Tuning a nanobody to the helix and strand surface of ClpS

How can a binder grip a surface where nonpolar patches lie right beside charges? Covering a hydrophobic side chain is usually favorable, but covering a charged one is costly unless it finds a partner. Bacterial ClpS, the ATP-dependent Clp protease adapter protein, poses this problem along a helix and a neighboring strand. All structures and binding outcomes here come from computation, and none has been measured.

Target sequence: MTEEKSNQQVQTDVEIKEPSRYNVLFMNDDYTPIDFVQSLLVDIFYHKPDDSEELAKLIHEKGKAIVGTYTYEVAEQKSIESTTMARSAGHPLQVTIEQE

Starting nanobody: QVQLVESGGGLVQAGGSLRLSCAVSGRTISRDAVGWFRQAPGKEREFVATINGRTDSKLYADSVKGRFTISRDTAKNMVFLQMNSLKIEDTALYYCAVWVLDRDSSSGGLGLYEYWGQGTQVTVSS

Predicted structure:
Amino acid sequence: MTEEKSNQQVQTDVEIKEPSRYNVLFMNDDYTPIDFVQSLLVDIFYHKPDDSEELAKLIHEKGKAIVGTYTYEVAEQKSIESTTMARSAGHPLQVTIEQE
Amino acid sequence: QVQLVESGGGLVQAGGSLRLSCAVSGRTISRDAVGWFRQAPGKEREFVATINGRTDSKLYADSVKGRFTISRDTAKNMVFLQMNSLKIEDTALYYCAVWVLDRDSSSGGLGLYEYWGQGTQVTVSS
């Protein structure tokens, strides 16, 4: 009966524990340009441009914001990708991960 | 303590090849993300390449695609950068880096730690 779920990924005969979910957070700093933050939110986290603008403002105003919630492996990959892009551009953006 | 030691830099003519090595100690890198960055005098540090340790996915800067290859040997706990068709513009101090997701005792959650080597100089001459 799992074929109709087309990759929602419940396997039938095995008791499956749902994996823990992890929040990825961007931390505000005085040096990372807001346009750069917006580009990461679109390119790495797939937010729509209007949503990325709102999130970047939230990070600035509140000091941090959750930019996405994923399984451990996806959160790790997106955090590392964001950090390597920031460092390549010379920005100190801090990205952290916390369990939901 | 995690420590990274780069080697294999040197002087090479344009069009030549070099292979950089990064020996990692204090931690097994089989699941860690690893990468290479470079910095030329008077320029900002530039991303070169990374490997995601879990998926083995590789990412390259546009400026080095097709010429550079990142790899690792988990048995030797080493990271490599094969550099072919070197250009004068590739002259820089090359750093390896490791990103580790681990417990952060101060926050009680997870921390993303960055570890960097001291760098190895690559100089490309005409």
């Amino acid at each position: 009966m799992t074929e109709e779920k087309s990759n929602q990924q419940v396997q039938t005969d095995v008791e499956i524990k749902e994996p823990s979910r992890y929040n990825v957070l961007f931390m505000n700093d005085d040096y990372t340009p807001i346009d750069f933050v917006q580009s990461l939110l679109v390119d790495i986290f797939y937010h729509k441009p209007d949503d990325s603008e709102e999130l970047a403002k939230l990070i600035h105003e509140k000091g941090k914001a959750i930019v996405g919630t994923y399984t451990y492996e996806v959160a790790e990959q997106k955090s590392i990708e964001s950090t390597t892009m920031a460092r390549s551009a010379g920005h100190p953006l801090q990205v952290t991960i916390e369990q939901e | 303590q995690v420590q990274l030691v780069e080697s294999g830099g040197g002087l090479v003519q344009a069009g030549g090849s070099l292979r950089l090595s990064c020996a990692v100690s204090g931690r097994t890198i089989s699941r860690d993300a690893v990468g290479w960055f470079r910095q030329a005098p008077g320029k900002e540090r530039e991303f070169v390449a990374t490997i995601n340790g879990r998926t083995d996915s590789k990412l390259y800067a546009d400026s080095v695609k097709g010429r550079f290859t990142i790899s690792r040997d988990t048995a030797k706990n080493m990271v490599f950068l094969q550099m072919n068709s070197l250009k004068i513009e590739d002259t820089a101090l090359y750093y390896c880096a490791v990103w580790v997701l681990d417990r952060d005792s101060s926050s009680g959650g997870l921390g993303l730690y960055e570890y960097w080597g001291q760098g190895t100089q690559v100089t490309v001459s005409s």

Numbering runs sequentially along each chain, not by an antibody scheme. Mutations are always in the nanobody, and ClpS residues are marked as the target's. Each variant is built on the baseline, the best design so far, and ranked against it for predicted binding.

At the start, nanobody framework residues F37 and F47 lie against the target helix around S88. R54 in CDR2 forms a salt bridge with target E76, and E114 in CDR3 forms another with target R87. Two CDR3 leucines, L101 and L110, cover target Y72 and I97.

G111→R, in CDR3, ranks higher and becomes the baseline. The glycine has no consistent partner, while the arginine just grazes target Q94. Nanobody F47 also gains contact with target T84, and L112 with target I80, so the benefit may come from better seating of the surrounding residues.

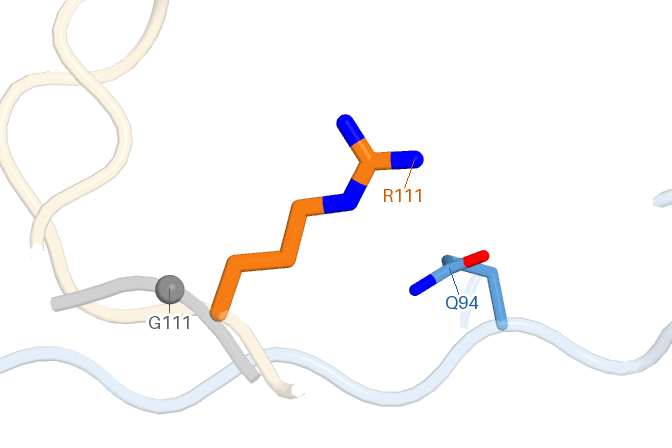
G111→R beside target Q94, with the old side chain in gray, the new one in orange and target residues in blue. Dashes in these pictures mark polar contacts in a single prediction; some don't hold up in repeat predictions, and the text doesn't count them.

A33→D in CDR1, together with R54→W, ranks far lower, and the complex cannot be modelled with confidence. The pair puts a carboxylate where alanine met hydrophobic target I80 and removes the salt bridge to target E76. Either could be responsible.

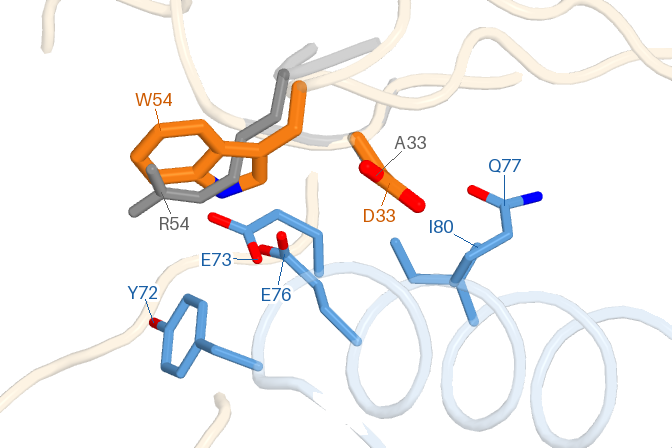
R54→W and A33→D laid onto the earlier pose, near target Y72, E76 and I80.

Combining N52→L in CDR2 with R111→G ranks lower. Leucine packs against target I80, which asparagine only brushed, but the light touch on target Q94 goes, as do framework contacts with target M85 and S88. Because the variant undoes a helpful mutation, the leucine cannot be judged separately.

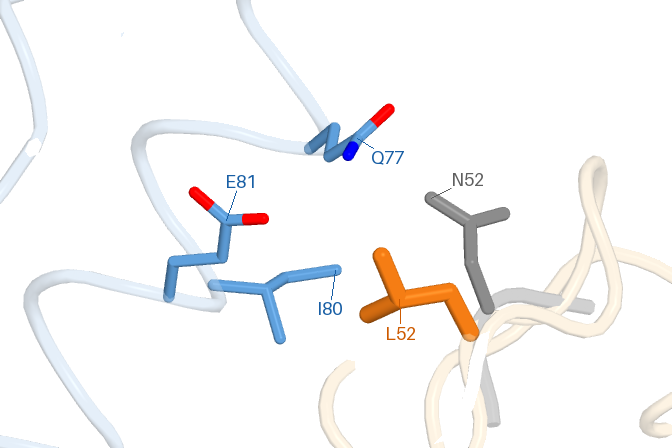
N52→L beside target Q77, I80 and E81.

With R54→V, L101→Y and L110→D, the variant ranks far lower and has no reliable docking. In the baseline, both leucines contact target I97, and L110 also makes a backbone hydrogen bond to it. A charge on this nonpolar patch is a plausible culprit, though two other side chains change as well.

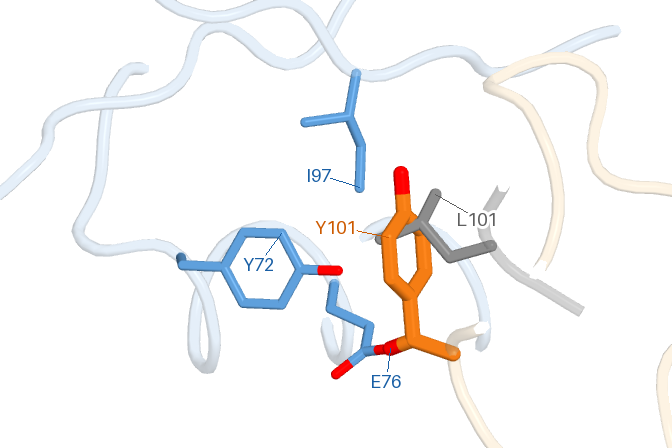
L101→Y with target Y72, E76 and I97.

L59→N in CDR2, with L101→W and L110→H, also ranks far lower, leaving the pose uncertain. L59 only skims target E81 and M85, so suspicion falls more on replacing both leucines over target I97 with rings, one bulky and one polar.

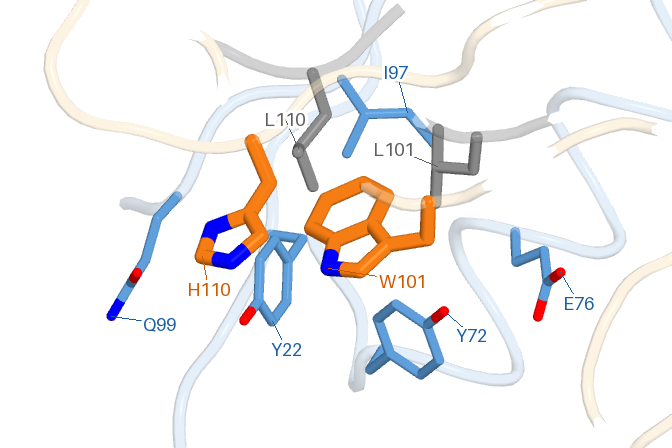
L101→W and L110→H near target Y22, Y72 and I97.

The trio R54→Y, L59→F and L101→Y ranks lower. Y54 trades the salt bridge to target E76 for a hydrogen bond and wider packing, F59 rests on target M85, and Y101 hydrogen bonds to the backbone of target V95. However, the pose shifts, A33 leaves target I80, and F37 leaves target T84 and S88. New contacts do not guarantee a better design.

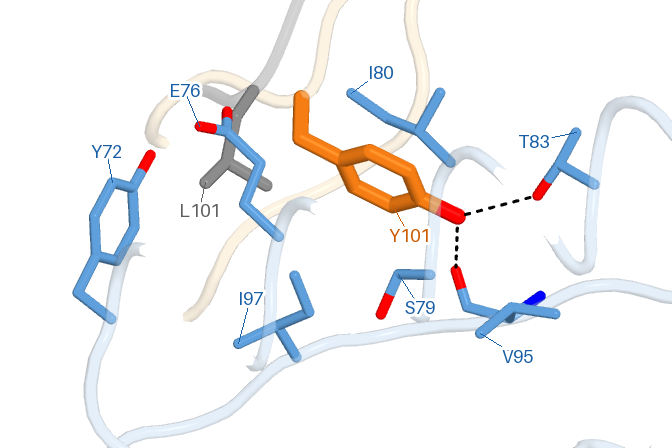
L101→Y among target E76, S79, I80, V95 and I97.

L101→Q, L110→R and L112→I in CDR3 together rank far lower, with no trustworthy pose. Polar groups replace both leucines at target I97, and the side chain against target S79 and I80 now branches closer to its backbone. Losing the nonpolar cover is a likely cause.

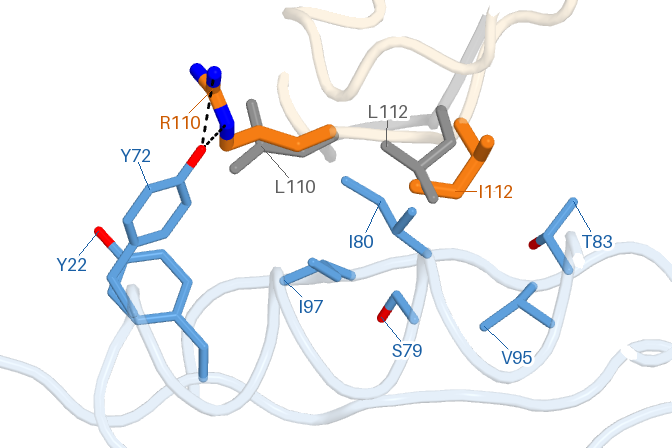
L110→R and L112→I near target Y72, S79, I80 and I97.

Pairing R54→L with E114→D ranks far higher, and both mutations enter the baseline. Position 54 gives up target Y72 and the salt bridge to E76 to lie against target Q77 and I80, while the shorter D114 keeps the bridge to target R87. As the pose shifts, R31 in CDR1 takes over pairing with target E76, and W99 in CDR3 gains packing on target T83 and a hydrogen bond to T84. A33 and F37 lose some helix contacts. The new seating probably explains the gain, but neither mutation can be credited alone.

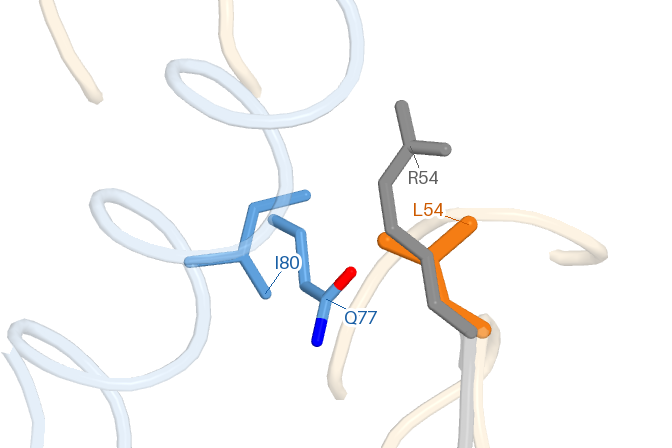
R54→L beside target Q77 and I80, with the old binder laid onto the new pose.

A variant carrying N52→R, L101→I and L112→Y ranks far lower and yields no dependable complex. N52 lightly touched target I80 and E81, L101 met target E76 and I97, and L112 fitted against target S79, I80 and T83. Two larger side chains and a reshaped one may crowd this face.

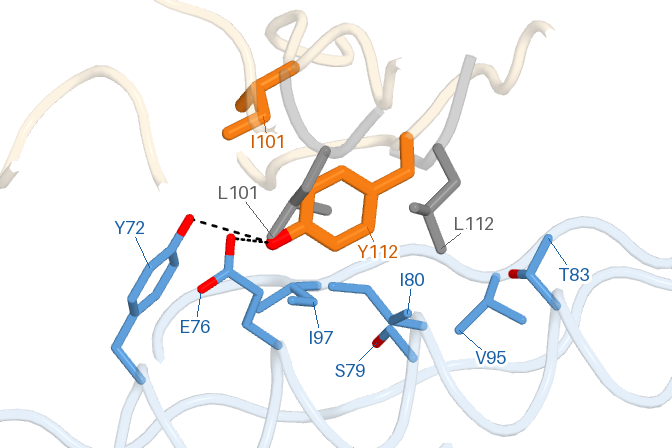
L112→Y and L101→I near target E76, S79, I80, T83 and I97.

On its own, S57→H in CDR2 ranks far lower. Neither serine nor histidine makes a lasting contact with the target, so the contacts do not explain the drop.

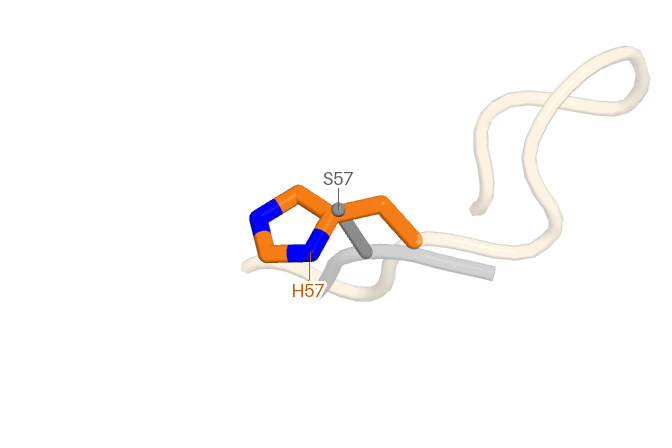
S57→H, with no target residue close enough to be drawn.

L54→G and L59→M, joined by G109→K in CDR3, rank far lower. Methionine packs against target M85, and lysine forms a salt bridge with target E98 but also approaches the positive target K64. Glycine abandons target Q77 and I80, and L112 loses target T83. Lost packing and repulsion may outweigh the new bridge.

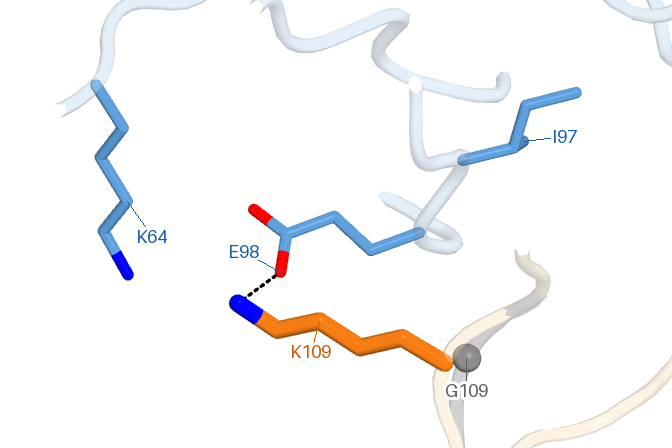
G109→K with target K64, I97 and E98.

The combination of N52→Q, L54→F and L110→W ranks higher and is carried forward whole. The longer glutamine packs against target E81 and T84, while phenylalanine keeps target Q77 but not I80. Tryptophan retains target Y72, I97 and the backbone hydrogen bond, and adds target Y22. A33 gains target T84 as L112 loses target T83. A broad ring plausibly suits the two tyrosines, although its share of the gain is unknown.

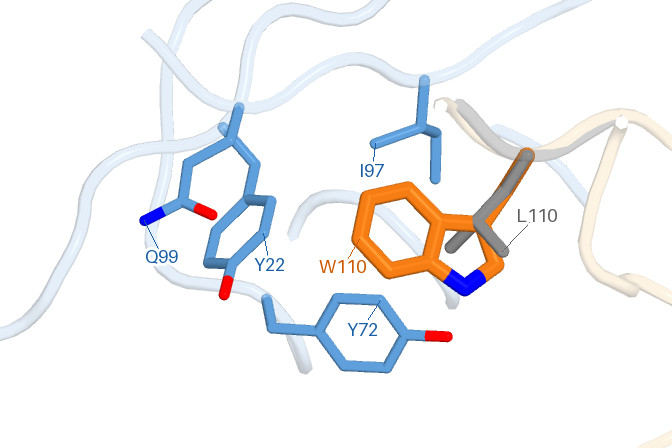
L110→W among target Y22, Y72, I97 and Q99.

R111→Y alone ranks far lower. By now the arginine hydrogen bonds to target Q94, and tyrosine keeps such a bond while adding packing. Elsewhere, L112 regains target T83, but W99 loses its hydrogen bond to target T84, suggesting that position 111 influences how the whole loop sits.

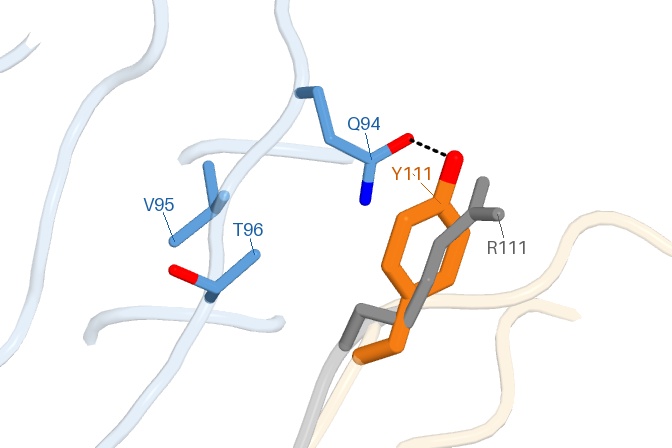
R111→Y beside target Q94, V95 and T96.

Q52→S with W99→F ranks lower. Serine hydrogen bonds to target E76 instead of packing against E81 and T84. Phenylalanine, which lacks the indole NH donor, meets target I80 in place of tryptophan's contacts with target T83, T84 and R87. L59 also leaves target M85. The smaller side chains appear to hold this stretch of helix less well.

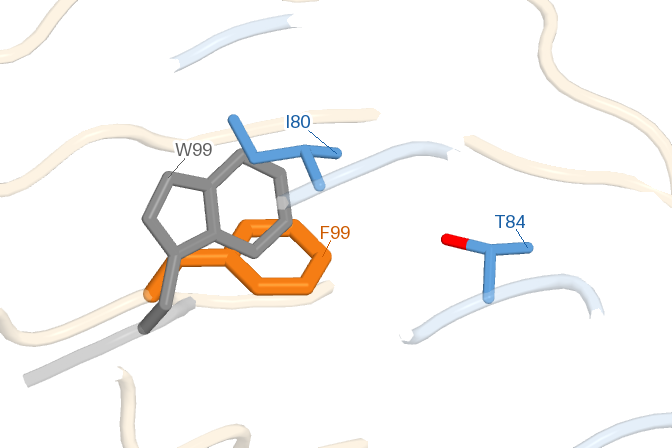
W99→F near target I80 and T84, with the old binder laid onto the new pose.

T50→S in CDR2, plus R111→H, ranks far lower. Serine keeps the hydrogen bond to target S88 but, lacking a methyl group, stops packing against T84. Histidine rests on target T96 instead of bonding to Q94. Although L112 gains contacts, W99 loses its hold on target T84, which may again matter more.

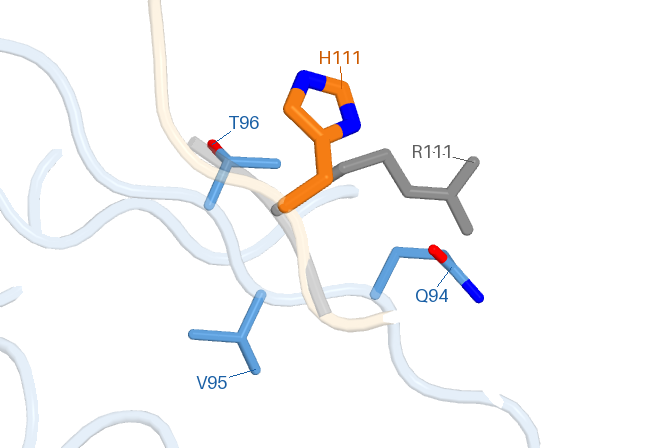
R111→H beside target Q94, V95 and T96.

L59→I ranks about level, and the baseline keeps leucine. Contact moves from target M85 to S88, apparently an even trade between similar nonpolar side chains.

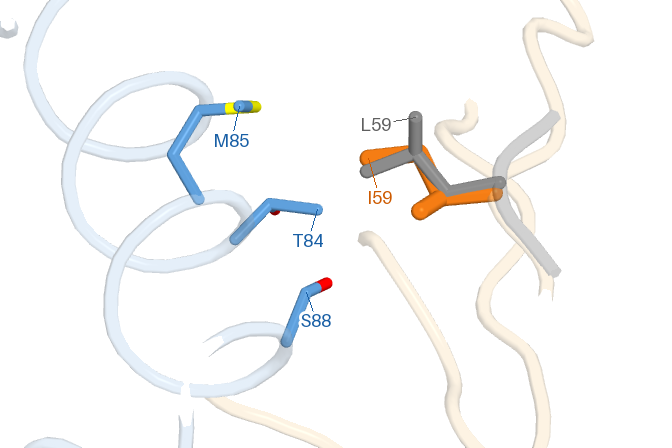
L59→I near target T84, M85 and S88.

The single mutation L112→D ranks far lower, and no convincing pose remains. Leucine lies against target S79 and I80 while its backbone hydrogen bonds to target Q94. Aspartate probably has to shed water there without finding a compensating partner.

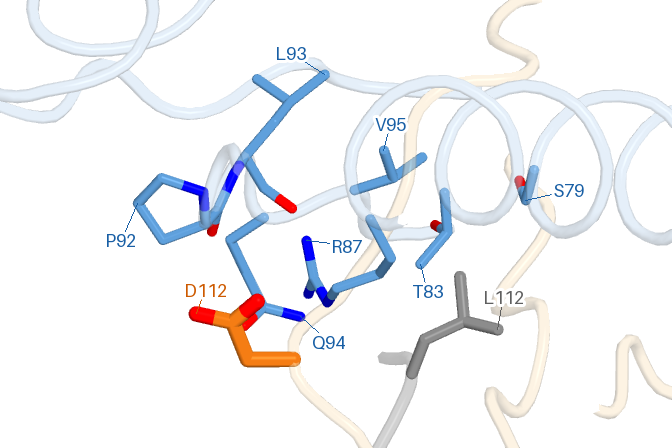
L112→D laid onto the earlier pose, near target S79, T83, Q94 and V95.

Together, W99→L and R111→K rank lower. Leucine still touches target T83 and T84 but loses R87 and the hydrogen bond. Lysine preserves the positive charge yet lies on target T96 without bonding to Q94, and A33 slips off target T84. Keeping only hydrophobicity and charge seems insufficient for this pair.

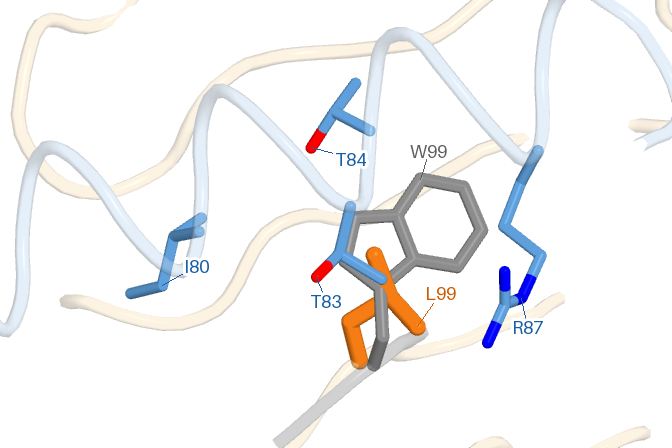
W99→L among target I80, T83, T84 and R87.

A33→I with F54→R ranks far lower, with no well-defined complex. Isoleucine adds bulk where alanine meets target T84, and arginine replaces the ring against target Q77. Crowding is possible, and arginine may suit the shifted pose less well than the original one.

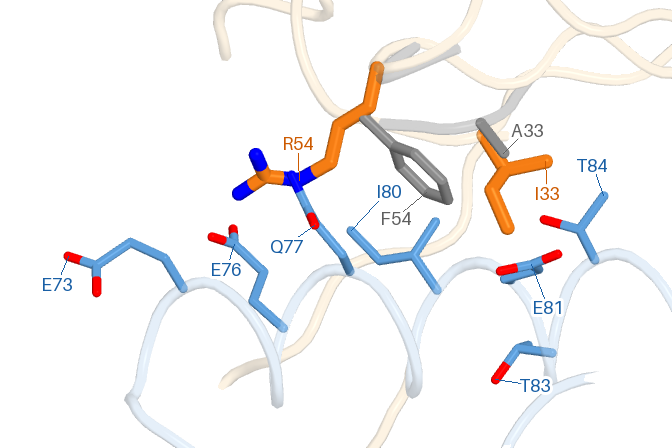
F54→R and A33→I laid onto the earlier pose, near target E76, Q77, I80 and T84.

The best design overall carries N52→Q, R54→F, L110→W, G111→R and E114→D. It ranks far higher than the start, and its interface is predicted with confidence.

Final nanobody: QVQLVESGGGLVQAGGSLRLSCAVSGRTISRDAVGWFRQAPGKEREFVATIQGFTDSKLYADSVKGRFTISRDTAKNMVFLQMNSLKIEDTALYYCAVWVLDRDSSSGGWRLYDYWGQGTQVTVSS

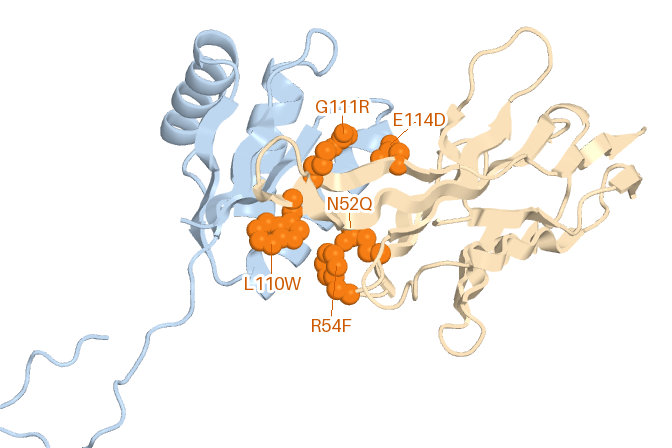
The final complex, with the target in pale blue, the nanobody in pale orange and side chains that differ from the start as orange spheres.

The predictions favor a nonpolar CDR3 core: L101 and W110 over target I97, with W110 also reaching target Y22 and Y72, and L112 against target S79 and I80. Along the helix, they favor W99 and T50 packing on target T84 and hydrogen bonding to target T84 and S88 respectively, supported by Q52, a small residue at 33, leucine or phenylalanine at 54, leucine or isoleucine at 59, and framework F37 and F47. Charged side chains sit best where they have partners: R31 with target E76, D114 with target R87, and R111 with target Q94.

The clearest things to avoid, each shown by a single mutation, are aspartate at 112, tyrosine at 111 and histidine at 57. Combined mutations also caution against polar residues at 101 and 110, smaller residues at 99, and charge or bulk at 33. In these models, a new contact is worth judging by what the rest of the interface gives up for it.